A phenylalanine, the only one in its chain, stands out among the small and aliphatic side chains of an N-terminal helix. That helix belongs to the target, a membrane protein from Streptomyces finlayi, of which the sequence here may be a single domain.

Target sequence: MPVVLTVFITALQAALWGYARNLAQSAAREGVTAGRMYGAGPGAGAAQARSVLKRRAGTNLTGHAVSTAGSSPNLIRITVTGRAQSLVPGIPDWPVTAQASGEVERWTVPQ

Starting design, an 86-residue minibinder: LAHAIFHMLHYKMERARARKPHRSQAARDRIAKRLSRRIRRKTAKLIRVVLEAEANGEEEEAAEEILELMDEILDLVAELQVVEED

Computed backbone of the complex, before any changes:
Amino acid sequence: MPVVLTVFITALQAALWGYARNLAQSAAREGVTAGRMYGAGPGAGAAQARSVLKRRAGTNLTGHAVSTAGSSPNLIRITVTGRAQSLVPGIPDWPVTAQASGEVERWTVPQ
Amino acid sequence: LAHAIFHMLHYKMERARARKPHRSQAARDRIAKRLSRRIRRKTAKLIRVVLEAEANGEEEEAAEEILELMDEILDLVAELQVVEED
């Protein structure tokens, strides 16, 4: 019985971790979409990602934070981190990391 | 055993996809939050039921309740995964 319970709880925890990661990935991708607009930049991207997390995270992804590390004038990179809540009292929450990147859109003038 | 659990989860996800109504993003977010709370609550109950049954030597008497809780939790997890796919 204890082995079956352990295997079952482990499987459930993995599924919930996957949900949290997918949410973080979605937030990162929306941040990149916003930040890659000409004139917007990594800060605007991070703000959009944080907005998505504020709306959608709930208890599925906690302690979330957004980073723009790795961004450049031509590349927006958004990294979302957080924790998937543990099902077992006394076990720490599981770390989640997701990232996305995209090239900055430019208003091109023929040269 | 792990194989059997994941096979059942996949089956329940396919059933949930077949029943999935069209929903707004706000409705999906609300449902996902509710499902997460229910999953945690039922998992805590399952752990308690199993531990009490083992402590009291009543594993066979509790088996039906344990299997029902496991099936309910798998249903909720399958629904949560399907809700998040869109």
């Amino acid at each position: 019985m204890p082995v079956v319970l352990t295997v079952f709880i482990t499987a459930l925890q993995a599924a919930l971790w996957g949900y949290a990661r997918n949410l973080a990935q979605s937030a990162a991708r929306e941040g990149v979409t916003a930040g890659r607009m000409y004139g917007a930049g990594p800060g605007a991207g991070a703000a959009q990602a944080r907005s998505v997390l504020k709306r959608r995270a709930g208890t599925n992804l906690t302690g979330h934070a957004v980073s723009t590390a790795g961004s450049s004038p031509n590349l927006i990179r958004i990294t979302v981190t957080g924790r998937a809540q543990s099902l077992v009292p006394g076990i720490p929450d599981w770390p989640v990391t997701a990232q996305a990147s995209g090239e900055v859109e430019r208003w091109t003038v023929p040269q | 055993l792990a194989h059997a659990i994941f096979h059942m989860l996949h089956y329940k996800m396919e059933r949930a996809r077949a029943r999935k109504p069209h929903r707004s993003q706000a409705a999906r977010d609300r449902i996902a939050k509710r499902l997460s709370r229910r999953i945690r609550r039922k998992t805590a109950k399952l752990i308690r039921v199993v531990l009490e049954a083992e402590a009291n030597g009543e594993e066979e008497e509790a088996a039906e309740e344990i299997l029902e809780l496991m099936d309910e939790i798998l249903d909720l997890v399958a629904e949560l995964q399907v809700v998040e796919e869109d």

Every structure and outcome here was computed, and none was measured in an assay. Each candidate was made from the best design so far and compared with it. The starting design had no reliable pose on the target.

Once L80V was made, the binder was predicted to grip the target about as tightly as the starting design did. The substitution put a shorter, β-branched side chain in the binder's third helix. Neither version settled into a trustworthy pose, and Leu80 stayed.

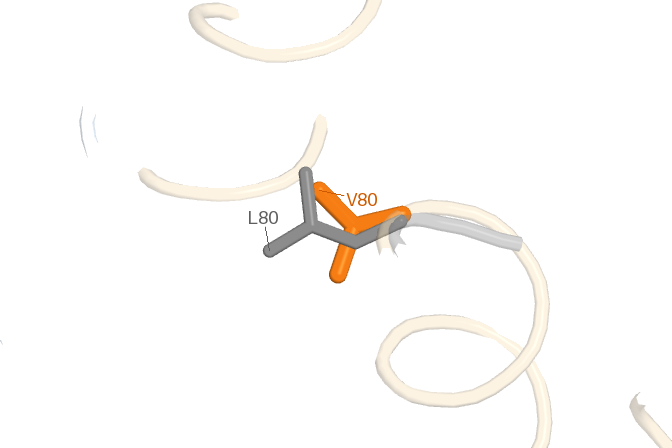
L80V with the old binder laid onto the new pose, the old side chain gray and the new one orange; target residues, blue in these close-ups, are too distant to be drawn here. Dashes in these pictures mark polar contacts in a single prediction; a bond that most other predictions lack is treated as absent in the text.

For the L1F variant, the predicted strength of binding was unchanged. An aromatic ring at the binder's N-terminus offered more nonpolar surface than leucine, but the placement on the target remained uncertain, and the substitution was dropped.

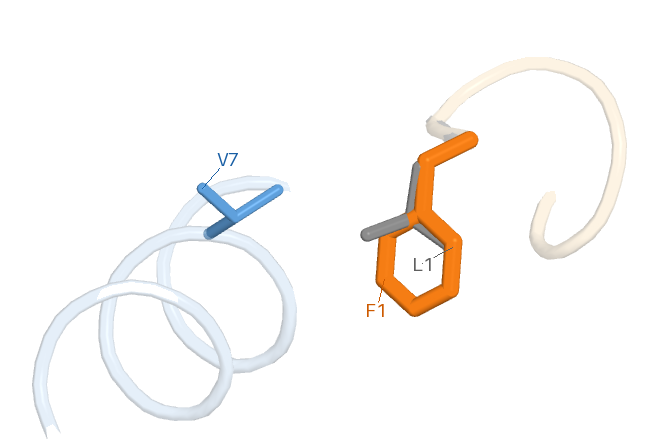
L1F near the target's Val7, with the old binder laid onto the new pose.

After E79I, the binder was expected to hold on about as tightly as before. Trading a charge for a hydrophobic side chain in the third helix still gave no dependable pose, so Glu79 remained.

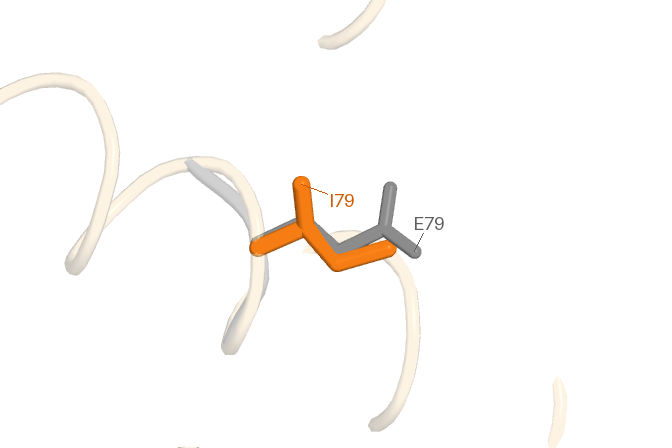
E79I with the old binder laid onto the new pose and no target residue close enough to draw.

Bearing the D29E substitution, the binder bound with much the same computed strength. The change lengthened an acidic side chain in the second helix by one methylene. Glu29 made no consistent contact with the target and was not kept.

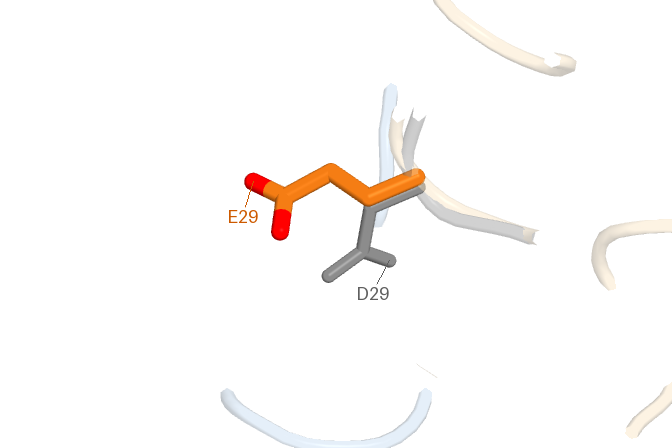
D29E with the old binder laid onto the new pose and no target residue near enough to show.

The predicted outcome for L1Y, against the starting design, was a wash. Tyrosine at the N-terminus defined the pose no better than phenylalanine had, and Leu1 stayed.

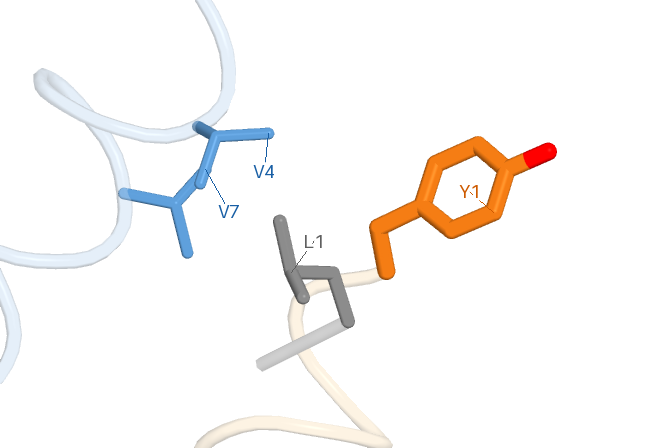
L1Y beside the target's Val4 and Val7.

Once M70L was made, the modelled grip on the target loosened. A flexible, unbranched side chain in the third helix had given way to a shorter, branched one. With no reliable pose on either side, contacts could not explain the loss, and Met70 was retained.

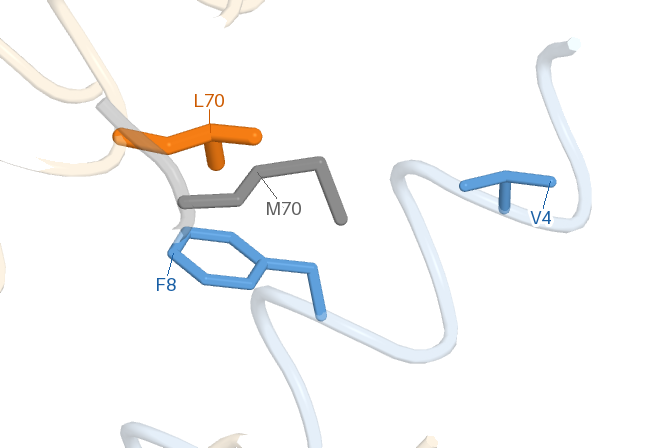
M70L beside the target's Val4 and Phe8.

For the I73L variant, the predicted strength of binding grew. Where the Ile73 design had lacked a credible pose, Leu73 in the third helix lay against the target's Phe8, that lone phenylalanine, and against Leu12 one turn further along. Isoleucine and leucine are isomers, so the gain probably came from shape. Leucine branches farther from the backbone and sits more comfortably in a helix, and either property could have helped it meet this nonpolar pair. This candidate became the best design so far.

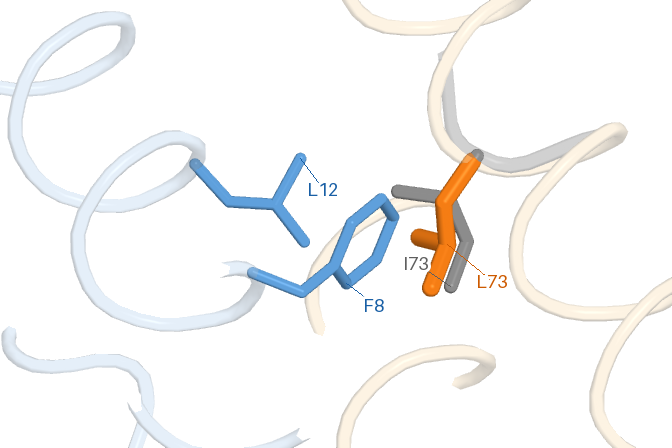
I73L with the target's Phe8 and Leu12.

After E84Y, the binder was predicted to hold on far more tightly than the best design so far. Glu84, in the binder's C-terminal loop, had rested against the target's Tyr19, whereas Tyr84 packed against the target's Leu23 and Arg56. A broad ring can cover both a leucine and the long stem of an arginine, which plausibly suited this spot better than a carboxylate did. The gain came even though the binder's Ser36 lost its hydrogen bond to the target's Thr59. Tyr84 was carried forward with Leu73.

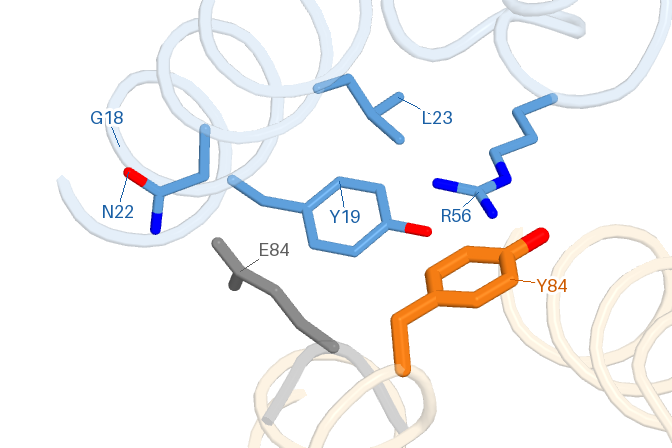
E84Y among the target's Gly18, Tyr19, Asn22, Leu23 and Arg56.

Bearing the L46F substitution, the binder bound with essentially unchanged predicted strength. Leu46, in the second helix, already touched the target's Leu5 and Phe8, and the phenylalanine kept these and reached Ile9. The binder's Ile47, Leu51 and Glu59 also picked up the target's Ile9, Leu5 and Met1, respectively. The extra contact brought no clear benefit, perhaps because leucine already covered what mattered in this patch. Leu46 stayed.

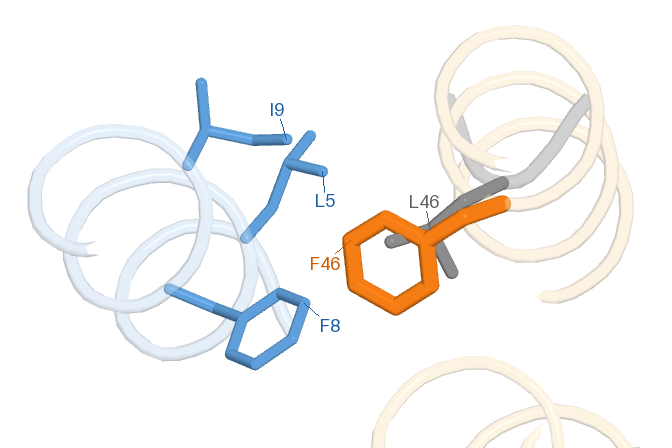
L46F with the target's Leu5, Phe8 and Ile9.

The computed outcome for Q81L, relative to the best design so far, was a gain. Gln81, late in the third helix, had made a hydrogen bond to the backbone of the target's Ala15, while Leu81 packed against the target's Tyr19. A helical backbone largely satisfies its own hydrogen bonds, so a nonpolar contact of the right reach may have been worth more here.

The second helix also changed its contacts. The binder's Gln25 came to lie against the target's Arg55 and hydrogen-bond to its backbone, and Ser36 regained the target's Thr59 while giving up Asn60. The binder's Arg40 lost its packing against the target's Gln85 and its hydrogen bond to the Ser86 backbone. The gain therefore could not be assigned to the tyrosine contact alone. Leu81 joined Leu73 and Tyr84.

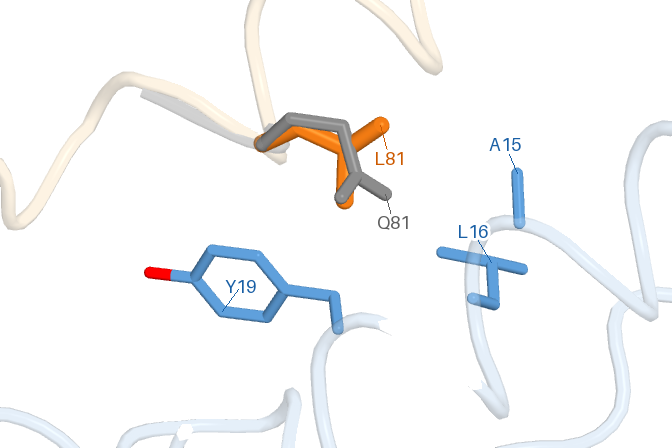
Q81L with the target's Ala15, Leu16 and Tyr19, the old binder laid onto the new pose.

Once L74P was made, the binder was expected to grip the target more loosely. Proline still touched the target's Phe8, as leucine had, but the neighboring Leu73 lost the target's Leu12. Proline lacks the amide hydrogen that a helix needs, so it likely distorted the third helix at the interface. New contacts from the binder's Val77 and Leu81 to the target's Leu16 did not make up for it, and Leu74 was kept.

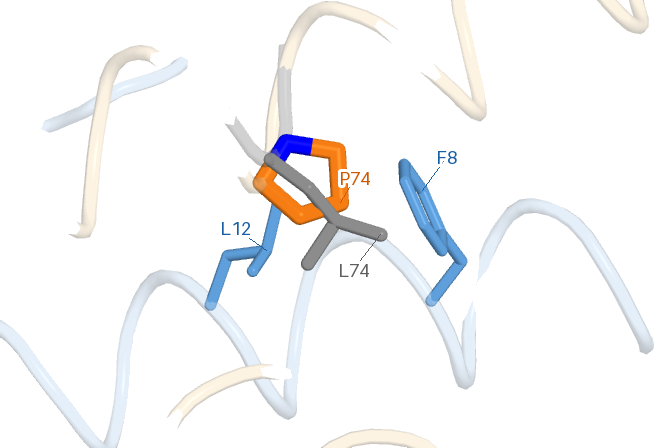
L74P with the target's Phe8 and Leu12.

For the Y84L variant, the predicted strength of binding fell sharply. In the best design so far, Tyr84 lay against the target's Arg56 and Gly58. Leu84 instead touched the target's Tyr19 and Asn60 and made a backbone hydrogen bond to Tyr19. Farther off, the binder's Ile39, Arg40 and Thr43 lost contacts with the target's Leu87, Thr43 giving up a hydrogen bond to its backbone. Meanwhile the binder's Lys33 gained the target's Thr59, and Val77 and Leu81 gained the target's Leu16.

Both glutamate and leucine at position 84 had thus settled on Tyr19 and fared much worse than tyrosine. That suggested that the ring's shape and reach, and possibly its hydroxyl, mattered more than hydrophobicity alone. Tyr84 stayed.

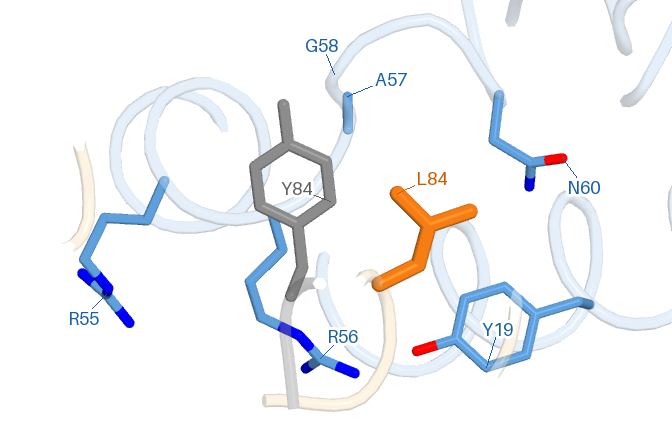
Y84L among the target's Tyr19, Arg55, Arg56, Ala57, Gly58 and Asn60.

After L81V, the modelled hold on the target was far looser. Valine still packed against the target's Tyr19 and added a backbone hydrogen bond to it, and the binder's Val77 gained the target's Leu16, so the contacts did not account for the loss. Valine's shorter reach and poorer fit to a helix were possible causes. Leucine, having outdone both glutamine and valine, was retained.

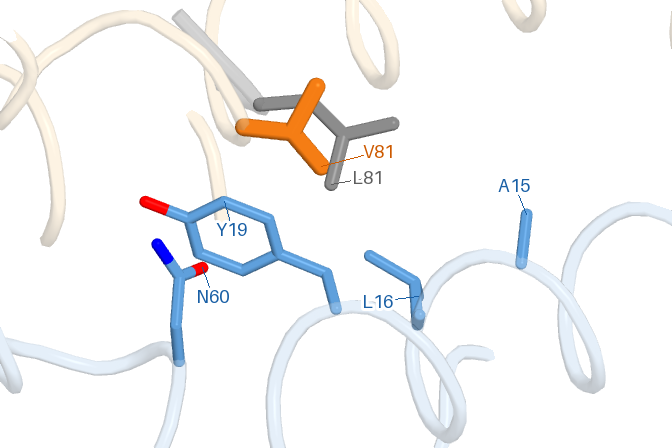
L81V with the target's Ala15, Leu16, Tyr19 and Asn60.

Bearing the K33L substitution, the binder was predicted to bind about as strongly as before. Lys33, in the second helix, had only grazed the target's Thr59, and leucine packed against it more fully. The binder's Ile47 and Val77 also gained the target's Leu5 and Leu16, respectively. Position 33 seemed to lie at the rim, where either side chain would serve, and the lysine stayed.

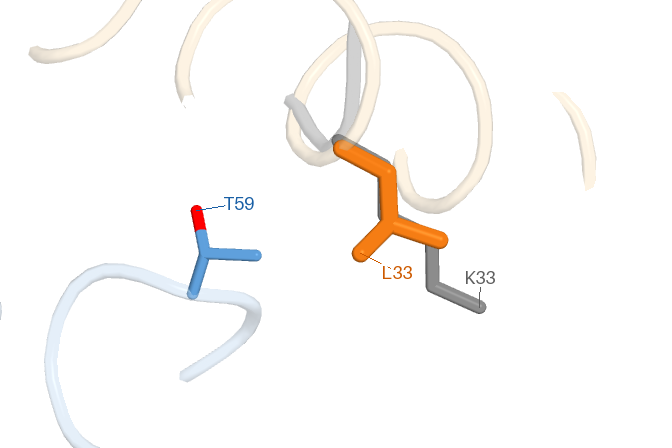
K33L beside the target's Thr59.

The expected outcome for F6V, against the best design so far, was a draw. Phe6, in the first helix, had touched the target's Ala11, whereas the smaller valine made no lasting contact. The ring apparently contributed little against so small a partner. The binder's Val77 again met the target's Leu16, a contact that had now accompanied both ties and losses and so was a poor guide to quality. Phe6 remained.

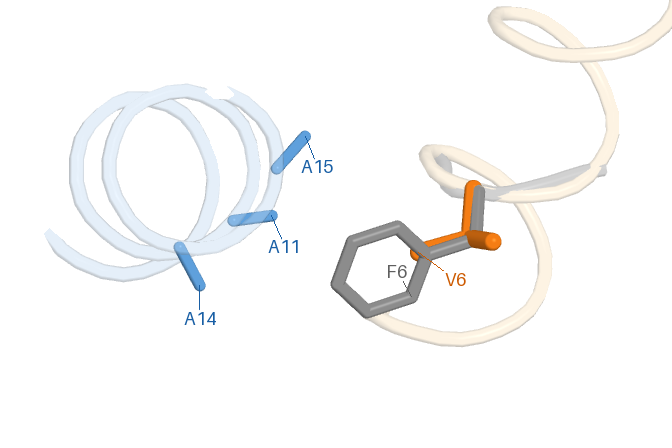
F6V near the target's Ala11, Ala14 and Ala15.

Once S36I was made, the predicted grip weakened. Ser36, in the second helix, had lain against the target's Thr59 and hydrogen-bonded to both Thr59 and Gln85. Isoleucine, with no hydroxyl, merely packed against Gln85. The binder's Gln25 also lost the target's Arg55, and Leu80 lost the target's Asn60. In exchange, the binder's Ala32 reached Thr59, and Arg40 gained a hydrogen bond to the target's Ser86 backbone and a salt bridge with its Asp93. The net loss suggested that a small polar residue suited the space between these target loops better than a bulky nonpolar one. Ser36 was kept.

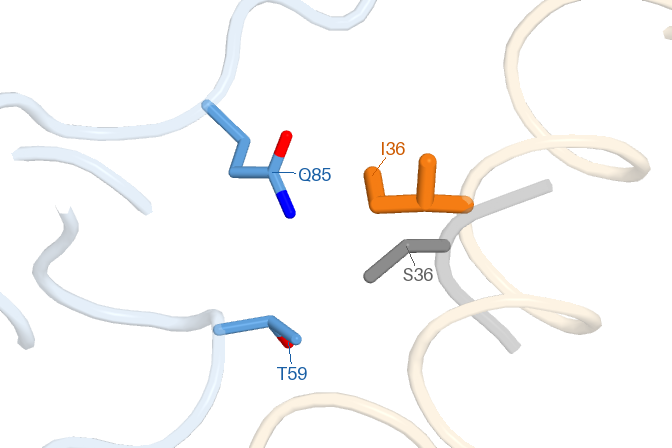
S36I with the target's Thr59 and Gln85.

The best design overall was I73L+Q81L+E84Y, predicted to bind far better than the start and with a confidently modelled interface.

Final sequence: LAHAIFHMLHYKMERARARKPHRSQAARDRIAKRLSRRIRRKTAKLIRVVLEAEANGEEEEAAEEILELMDELLDLVAELLVVYED

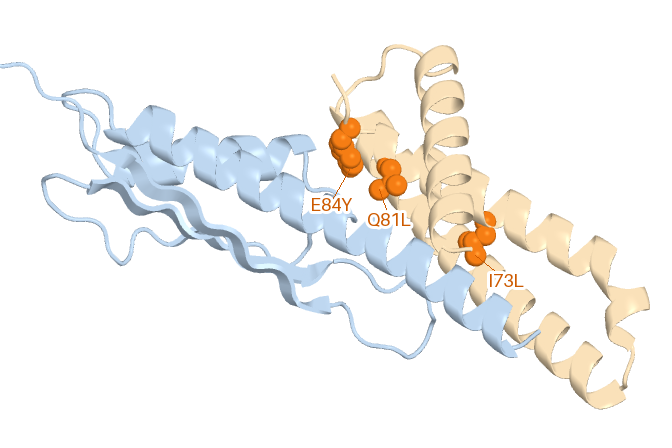
The whole final complex, with the target pale blue, the binder pale orange and the side chains that differ from the start as orange spheres.

Taken together, the predictions favored a nonpolar face laid along the target's N-terminal helix. The binder's Ile5, Leu46, Met70, Leu73 and Leu74 gathered around the target's Phe8, with leucine preferred to isoleucine at 73 and methionine, before any pose was established, to leucine at 70. Further along, they favored leucine at binder position 81 against the target's Tyr19, and tyrosine at 84 against its Arg56 and Gly58. The target's loops called for mixed chemistry: a small hydrogen-bonding residue at binder position 36 for Thr59 and Gln85, and the binder's Ile39, Arg40 and Thr43, never themselves varied, around the target's Leu87.

The predictions argued against proline at binder position 74, β-branched side chains at 36, 73 and 81, and giving up the ring at 84. Extra nonpolar contact at 33 or 46 brought no clear gain, and the ring at 6 appeared dispensable.